# Designing a nanobody against a putative anti-restriction protein

The target is a putative anti-restriction protein from Enterobacteriaceae, possibly a single domain of it.

Target sequence: MEDTGETDFDTFRDAWWGEADSEEAFAVEFASDTGLLADVPETVALYFDYEAYARDLFLDSFTFIDGHVFRR

Starting nanobody, numbered sequentially along the chain: EVQLVESGGGTVQPGGSLRLSCEVSGTTGIIYKMGWDRQAPGKQRELVATINAFGNTLYADSVKGRFAISRDKDKNTVYLEMNNLKPEDTAVYYCDVLTVPRGTVLSEDSWGQGTQVTVSS

All structures and binding effects here are computed rather than measured, so they may be mistaken.

## The binder loops around the target's Phe30

What happens when A53N, F54A and V105Y are made together? In the starting design, the first template, Ala53 rests on the target's Asp33, and Phe54 on its Phe26, Glu29, Phe30 and Asp33. Binder Val105 touches target Phe30 and Ser61, and its backbone hydrogen-bonds to Arg71.

The variant underperforms in silico and has no reliable pose. Losing the broad contact of the Phe54 ring is a plausible cause, but the three substitutions cannot be separated.

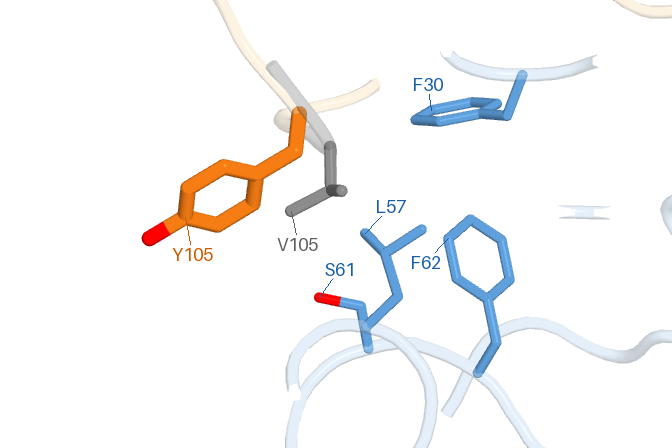
V105Y is shown near target Phe30, Leu57, Ser61 and Phe62, with the old side chain gray, the new one orange and the target's residues blue. The close-ups each come from a single predicted structure, whose polar contacts are dashed; the description keeps to bonds found in a majority of the models.

How does Y32F fare? Tyr32, in the binder's CDR1, lies against the target's Trp17 and Phe30 and hydrogen-bonds to the Trp17 backbone.

This substitution is expected to enhance affinity, and the variant becomes the template. Phe32 keeps both aromatic contacts without the hydrogen bond. In such nonpolar surroundings, the hydroxyl may cost more to strip of water than its bond repays.

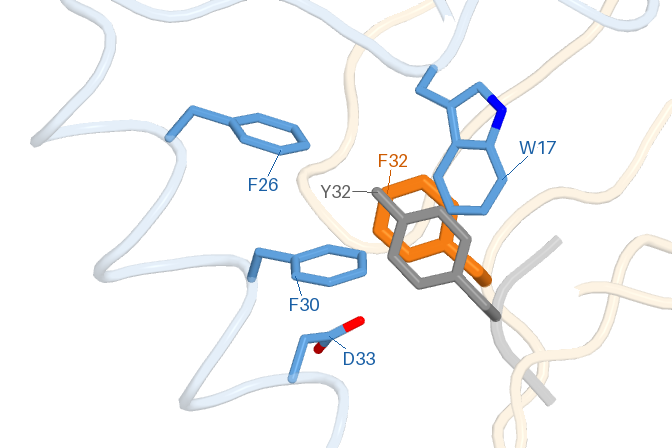
Y32F is shown with target Trp17, Phe26, Phe30 and Asp33.

What follows from combining F32Y, N56S and R102P? Binder Phe32 touches target Trp17 and Phe30, while Asn56 touches Trp16 and Glu19 and hydrogen-bonds to the Glu19 backbone. Binder Arg102 meets target Gly35 and forms a salt bridge with Asp39.

The variant is predicted to bind far worse, and its placement is uncertain. Tyrosine at binder position 32 was compatible with a pose at the start, so the reversion alone seems an insufficient explanation.

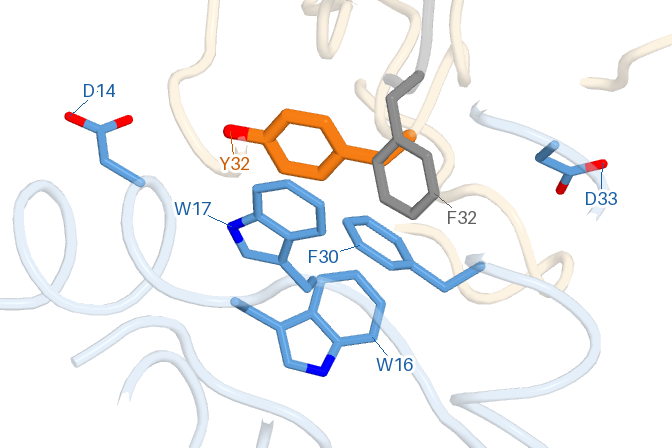
F32Y is shown with target Trp16, Trp17, Phe30 and Asp33.

## CDR2 and its target neighbors

What does N56A do alone? It removes the amide from binder Asn56, which lies against target Trp16 and Glu19 and bonds to the latter's backbone.

A large drop in affinity is predicted, and no convincing complex emerges. The amide probably anchors CDR2 to the target's strand, something a methyl group cannot do. The same loss could account for the result with N56S.

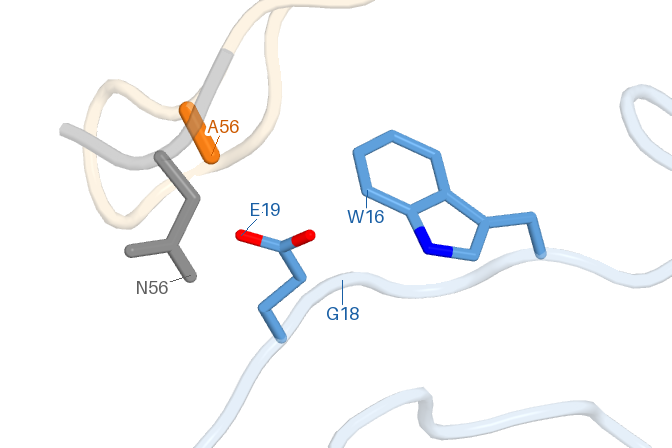
N56A is shown with target Trp16, Gly18 and Glu19.

What about T57I next door? Binder Thr57 only grazes the target's Trp16 and Glu19.

Predicted binding is about the same, and the template stays. Ile57 remains just as peripheral, so its added nonpolar surface probably has little to cover. Elsewhere, binder Val105 loses contact with target Ser61.

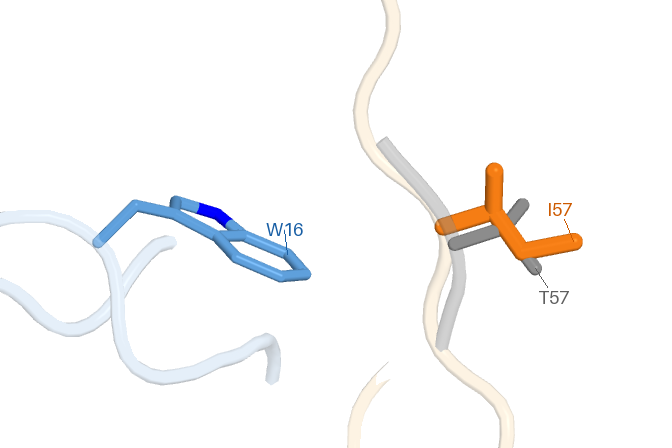
T57I is shown beside target Trp16.

How does F54I compare with the template? Binder Phe54 spans Phe26, Glu29, Phe30 and Asp33 along a target helix.

The variant underperforms by a wide margin in silico, without a dependable pose. Hydrophobicity alone appears insufficient: neither branched isoleucine nor the earlier alanine offers a flat ring to spread over this helix.

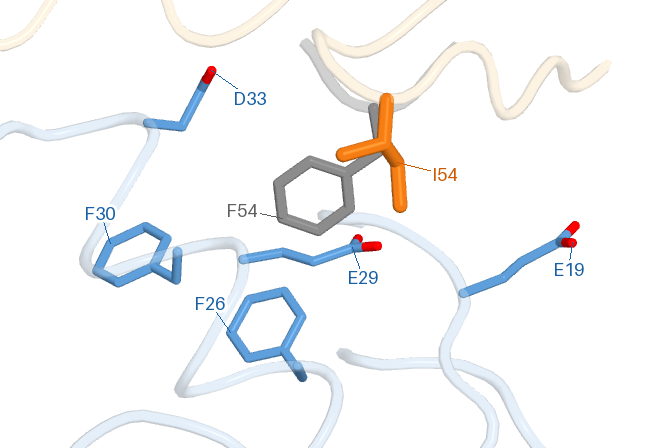
F54I is overlaid on the template's pose, with target Phe26, Glu29, Phe30 and Asp33.

## Around the target's Trp16 and Trp17

What is the effect of L98F? Leu98, in the binder's CDR3, sits against target Trp17.

The substitution is expected to reduce affinity. Phe98 loses Trp17 and merely brushes target Asp14, although binder Val105 gains a contact with target Phe62. The rigid ring probably fits poorly in the space that leucine fills.

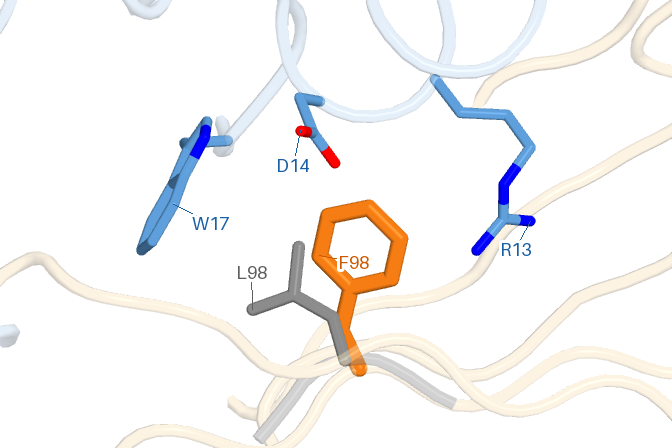
L98F is shown with target Arg13, Asp14 and Trp17.

How do K33S, N52G and T57V work together? Binder Lys33 touches target Trp16 and hydrogen-bonds to the backbones of Arg13 and Trp16. Binder Asn52 bonds to the target's Trp17 backbone, while Thr57 hardly reaches Trp16 and Glu19.

Predicted binding is far worse, with no trustworthy pose. Since binder position 57 tolerated isoleucine, suspicion falls on removing the two hydrogen-bonding side chains, though neither change is tested alone.

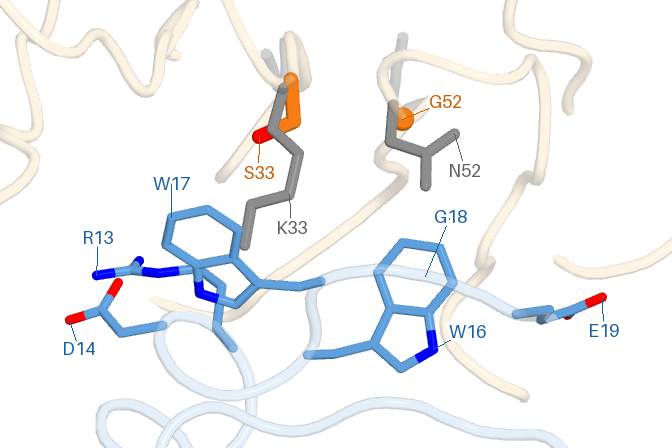
K33S and N52G are overlaid on the template's pose, with target Arg13, Trp16 and Trp17.

What does one extra carbon do in V100I? Binder Val100 contacts the target's Trp17 and Thr34.

This variant is predicted to bind worse. Ile100 keeps Trp17 but trades Thr34 for Phe30, suggesting that the longer side chain settles differently in a space better suited to valine.

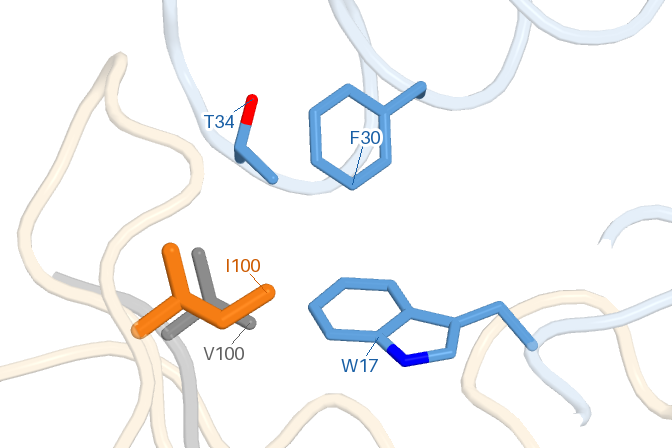
V100I is shown with target Trp17, Phe30 and Thr34.

What results from N52R, R102Y and V105I? Binder Asn52 bonds to the target's Trp17 backbone, and Arg102 touches Gly35 and pairs with Asp39. Binder Val105 meets target Phe30 and Ser61, with a backbone hydrogen bond to Arg71.

The combination is expected to reduce affinity sharply, and no clear pose is found. A long arginine may not fit where the binder's asparagine makes its bond, but any of the substitutions could contribute.

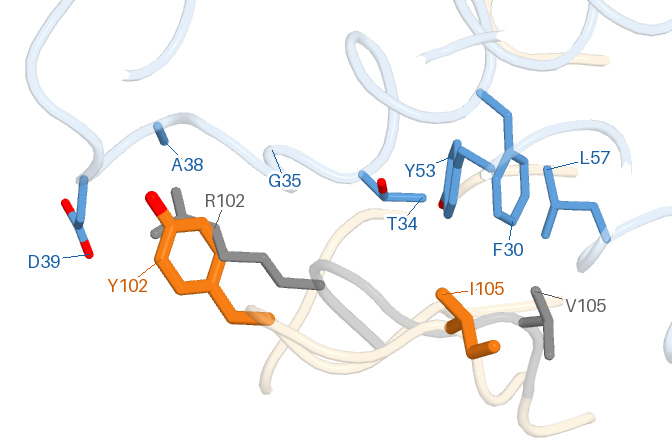
V105I and R102Y are shown with target Phe30, Gly35, Asp39 and Tyr53.

## CDR3 and the neighboring loops

How does P101R fare? Binder Pro101 has no consistent contact with the target.

The variant outperforms the template in silico and replaces it. Arg101 makes no lasting contact either, though binder Val105 now reaches target Phe62. Direct contacts at the substituted position do not explain the gain. Removing proline may let the loop relax, or positive charge may suit this acidic target.

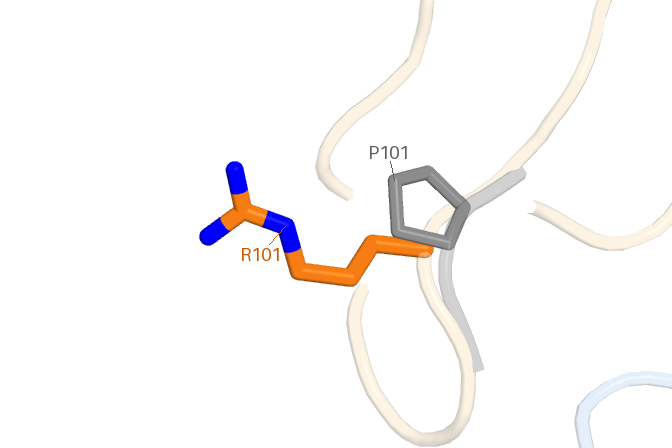
P101R is shown with no target residue close enough to be drawn.

What happens with N56V, T104V and S107A? Binder Asn56 touches target Trp16 and Glu19 and bonds to the Glu19 backbone. Binder Thr104 skims target Phe30, and Ser107 rests on Trp17.

Much weaker binding is predicted, and the pose is unresolved. All three substitutions remove polar groups, but given the result with N56A, losing the binder's Asn56 amide could be enough.

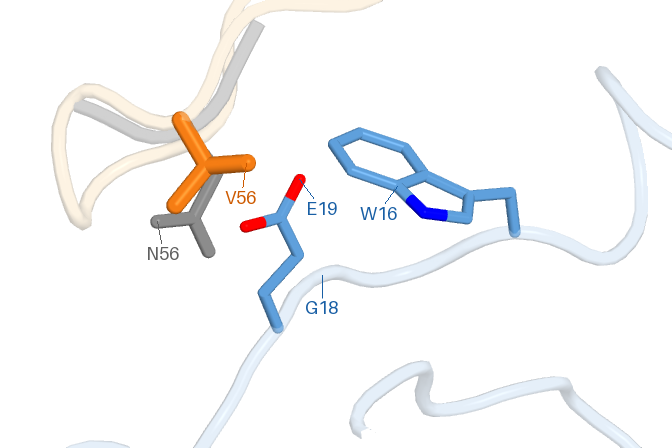
N56V is overlaid on the template's pose, with target Trp16, Gly18 and Glu19.

What does R102P do by itself? In the current template, binder Arg102 touches target Gly35.

The variant performs about equally in silico and is not carried forward. Pro102 only brushes target Thr34. The arginine thus appears dispensable, which makes R102P a less likely cause of the earlier drop alongside F32Y and N56S.

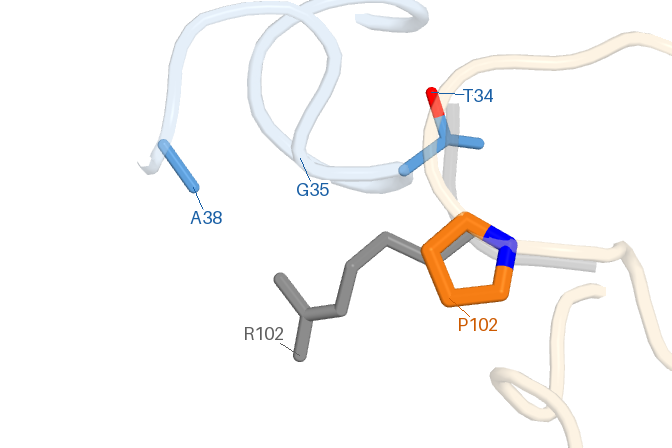
R102P is shown with target Thr34, Gly35 and Ala38.

How does the trio F32Y, A53H and V100N compare? Binder Phe32 contacts target Trp17 and Phe30, Ala53 contacts Asp33, and Val100 contacts Trp17.

It underperforms badly in silico and yields no credible pose. Adding polar groups at two positions beside the target's Trp17 may spoil a hydrophobic cluster, although the binder's new histidine could also matter.

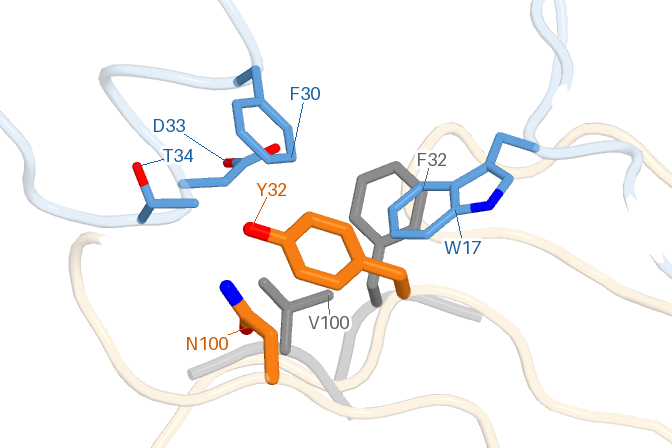
F32Y and V100N are shown with target Trp17, Phe30, Asp33 and Thr34.

What is the effect of D109L? Binder Asp109 has no persistent partner on the target.

Expected affinity is essentially unchanged, so the template is retained. Leu109 does come to lie against target Arg13, but a contact at the rim of the interface may bury too little surface to matter.

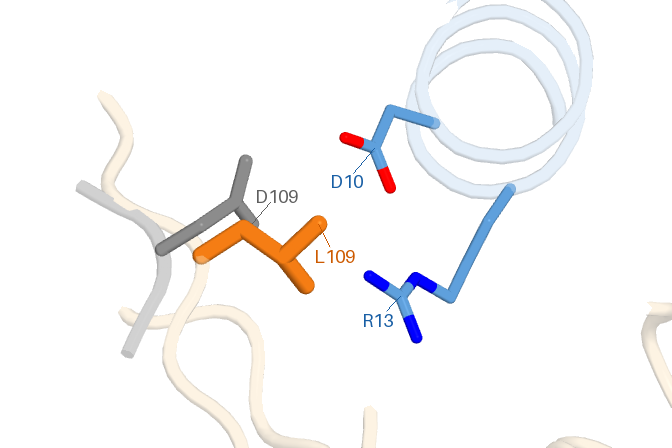
D109L is shown with target Asp10 and Arg13.

What comes of A53I, R102P and V105A together? Binder Ala53 touches target Asp33, and Arg102 touches Gly35. Binder Val105 contacts target Phe30, Ser61, Phe62 and Arg71, with a backbone hydrogen bond to the last.

The variant is predicted to bind better and becomes the template. Ile53 stays on target Asp33, and Pro102 lightly touches Thr34, Gly35 and Leu36. Ala105 keeps only Phe62 and Arg71, without the hydrogen bond. Binder Gly103 exchanges its bond to the target's Thr34 backbone for bonds from its own backbone to Thr34 and Tyr53.

CDR3 may be settling into a better fit. R102P was neutral alone, so the gain probably involves one or both of the other substitutions, perhaps acting with it.

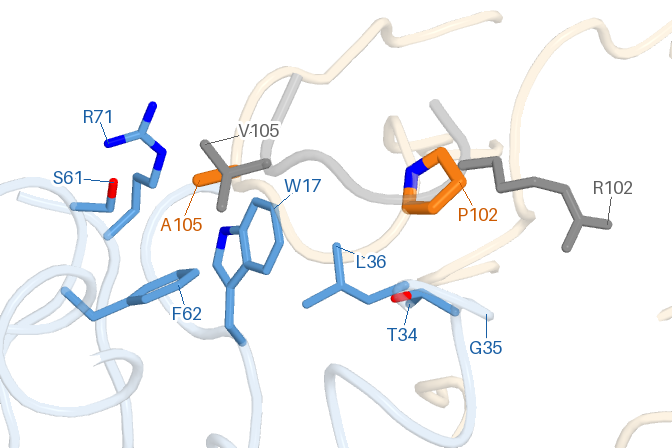
V105A and R102P are shown with target Thr34, Gly35, Leu36, Phe62 and Arg71.

## CDR1 against the target's Trp17, Phe30 and Thr34

How does F32R fare? Binder Phe32 lies against the rings of target Trp17 and Phe30.

A large loss of affinity is expected, with no reliable pose. Arginine can stack on aromatic rings, but here it would probably bury a charge where an uncharged ring fits, with phenylalanine preferred over tyrosine.

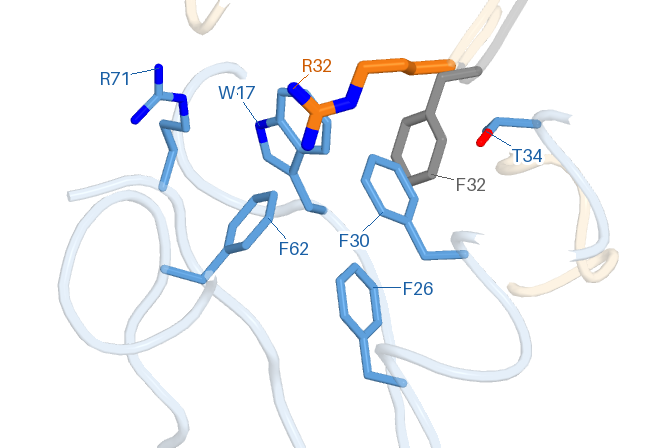
F32R is overlaid on the template's pose, with target Trp17, Phe26, Phe30 and Thr34.

What does the isomer swap I30L do? Binder Ile30 rests on target Thr34.

The variant underperforms in silico and is set aside. Leu30 still touches Thr34, while binder Leu58 loses its contact with target Phe12. Different branching may shift the binder slightly, but the local contacts offer no clear explanation.

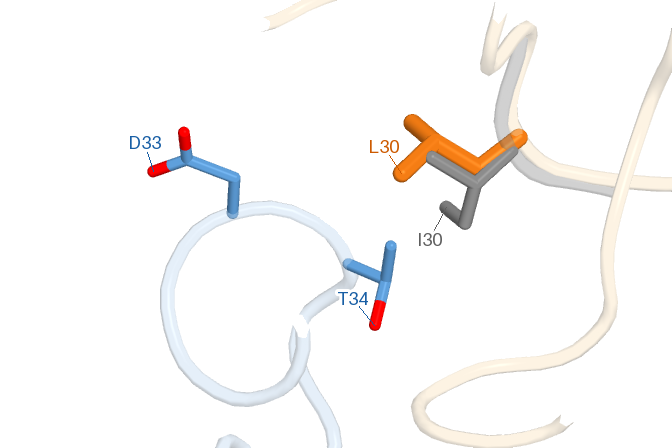
I30L is shown with target Asp33 and Thr34.

## The complex as a whole

The best design carries Y32F, A53I, P101R, R102P and V105A. It is predicted to bind far better than the starting nanobody, with a confidently modelled interface.

Final sequence: EVQLVESGGGTVQPGGSLRLSCEVSGTTGIIFKMGWDRQAPGKQRELVATINIFGNTLYADSVKGRFAISRDKDKNTVYLEMNNLKPEDTAVYYCDVLTVRPGTALSEDSWGQGTQVTVSS

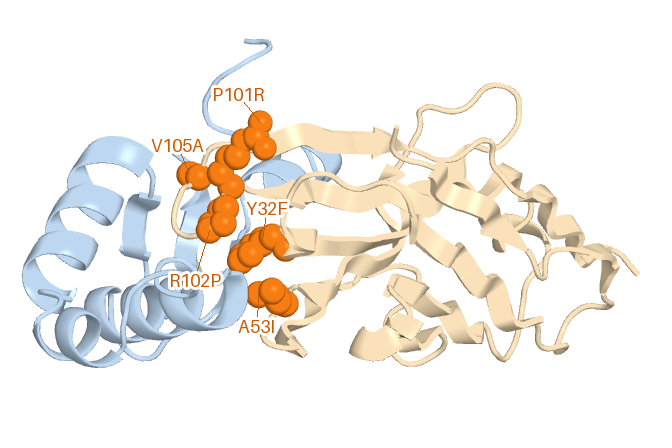
The whole final complex is shown with the target pale blue, the binder pale orange and the side chains that differ from the start as orange spheres.

## What this target wants from a binder

The predictions favor closely fitted nonpolar side chains around the target's Trp17, Phe30 and Thr34: phenylalanine at binder position 32, isoleucine at 30, leucine at 98 and valine at 100. They also favor an aromatic ring at binder position 54, across the target helix from Phe26 to Asp33.

Hydrogen bonds to the target's backbone appear to hold this packing in place. The evidence is strongest for binder Asn56 with target Glu19, while Lys33 and Asn52 are changed only in combinations. In the final model, binder Asp37 and Asp96 also form salt bridges with target Arg13, and Leu47, Thr50 and Leu58 cover Phe9, Phe12 and Trp16, though none of these is tested.

Arginine is favored over proline at binder position 101, and Ile53, Pro102 and Ala105 are favored as a set. Binder positions 57 and 109 tolerate larger hydrophobic residues without predicted benefit. The predictions argue against placing a charge at binder position 32, enlarging 98 or 100, or giving up the Phe54 ring or the Asn56 amide.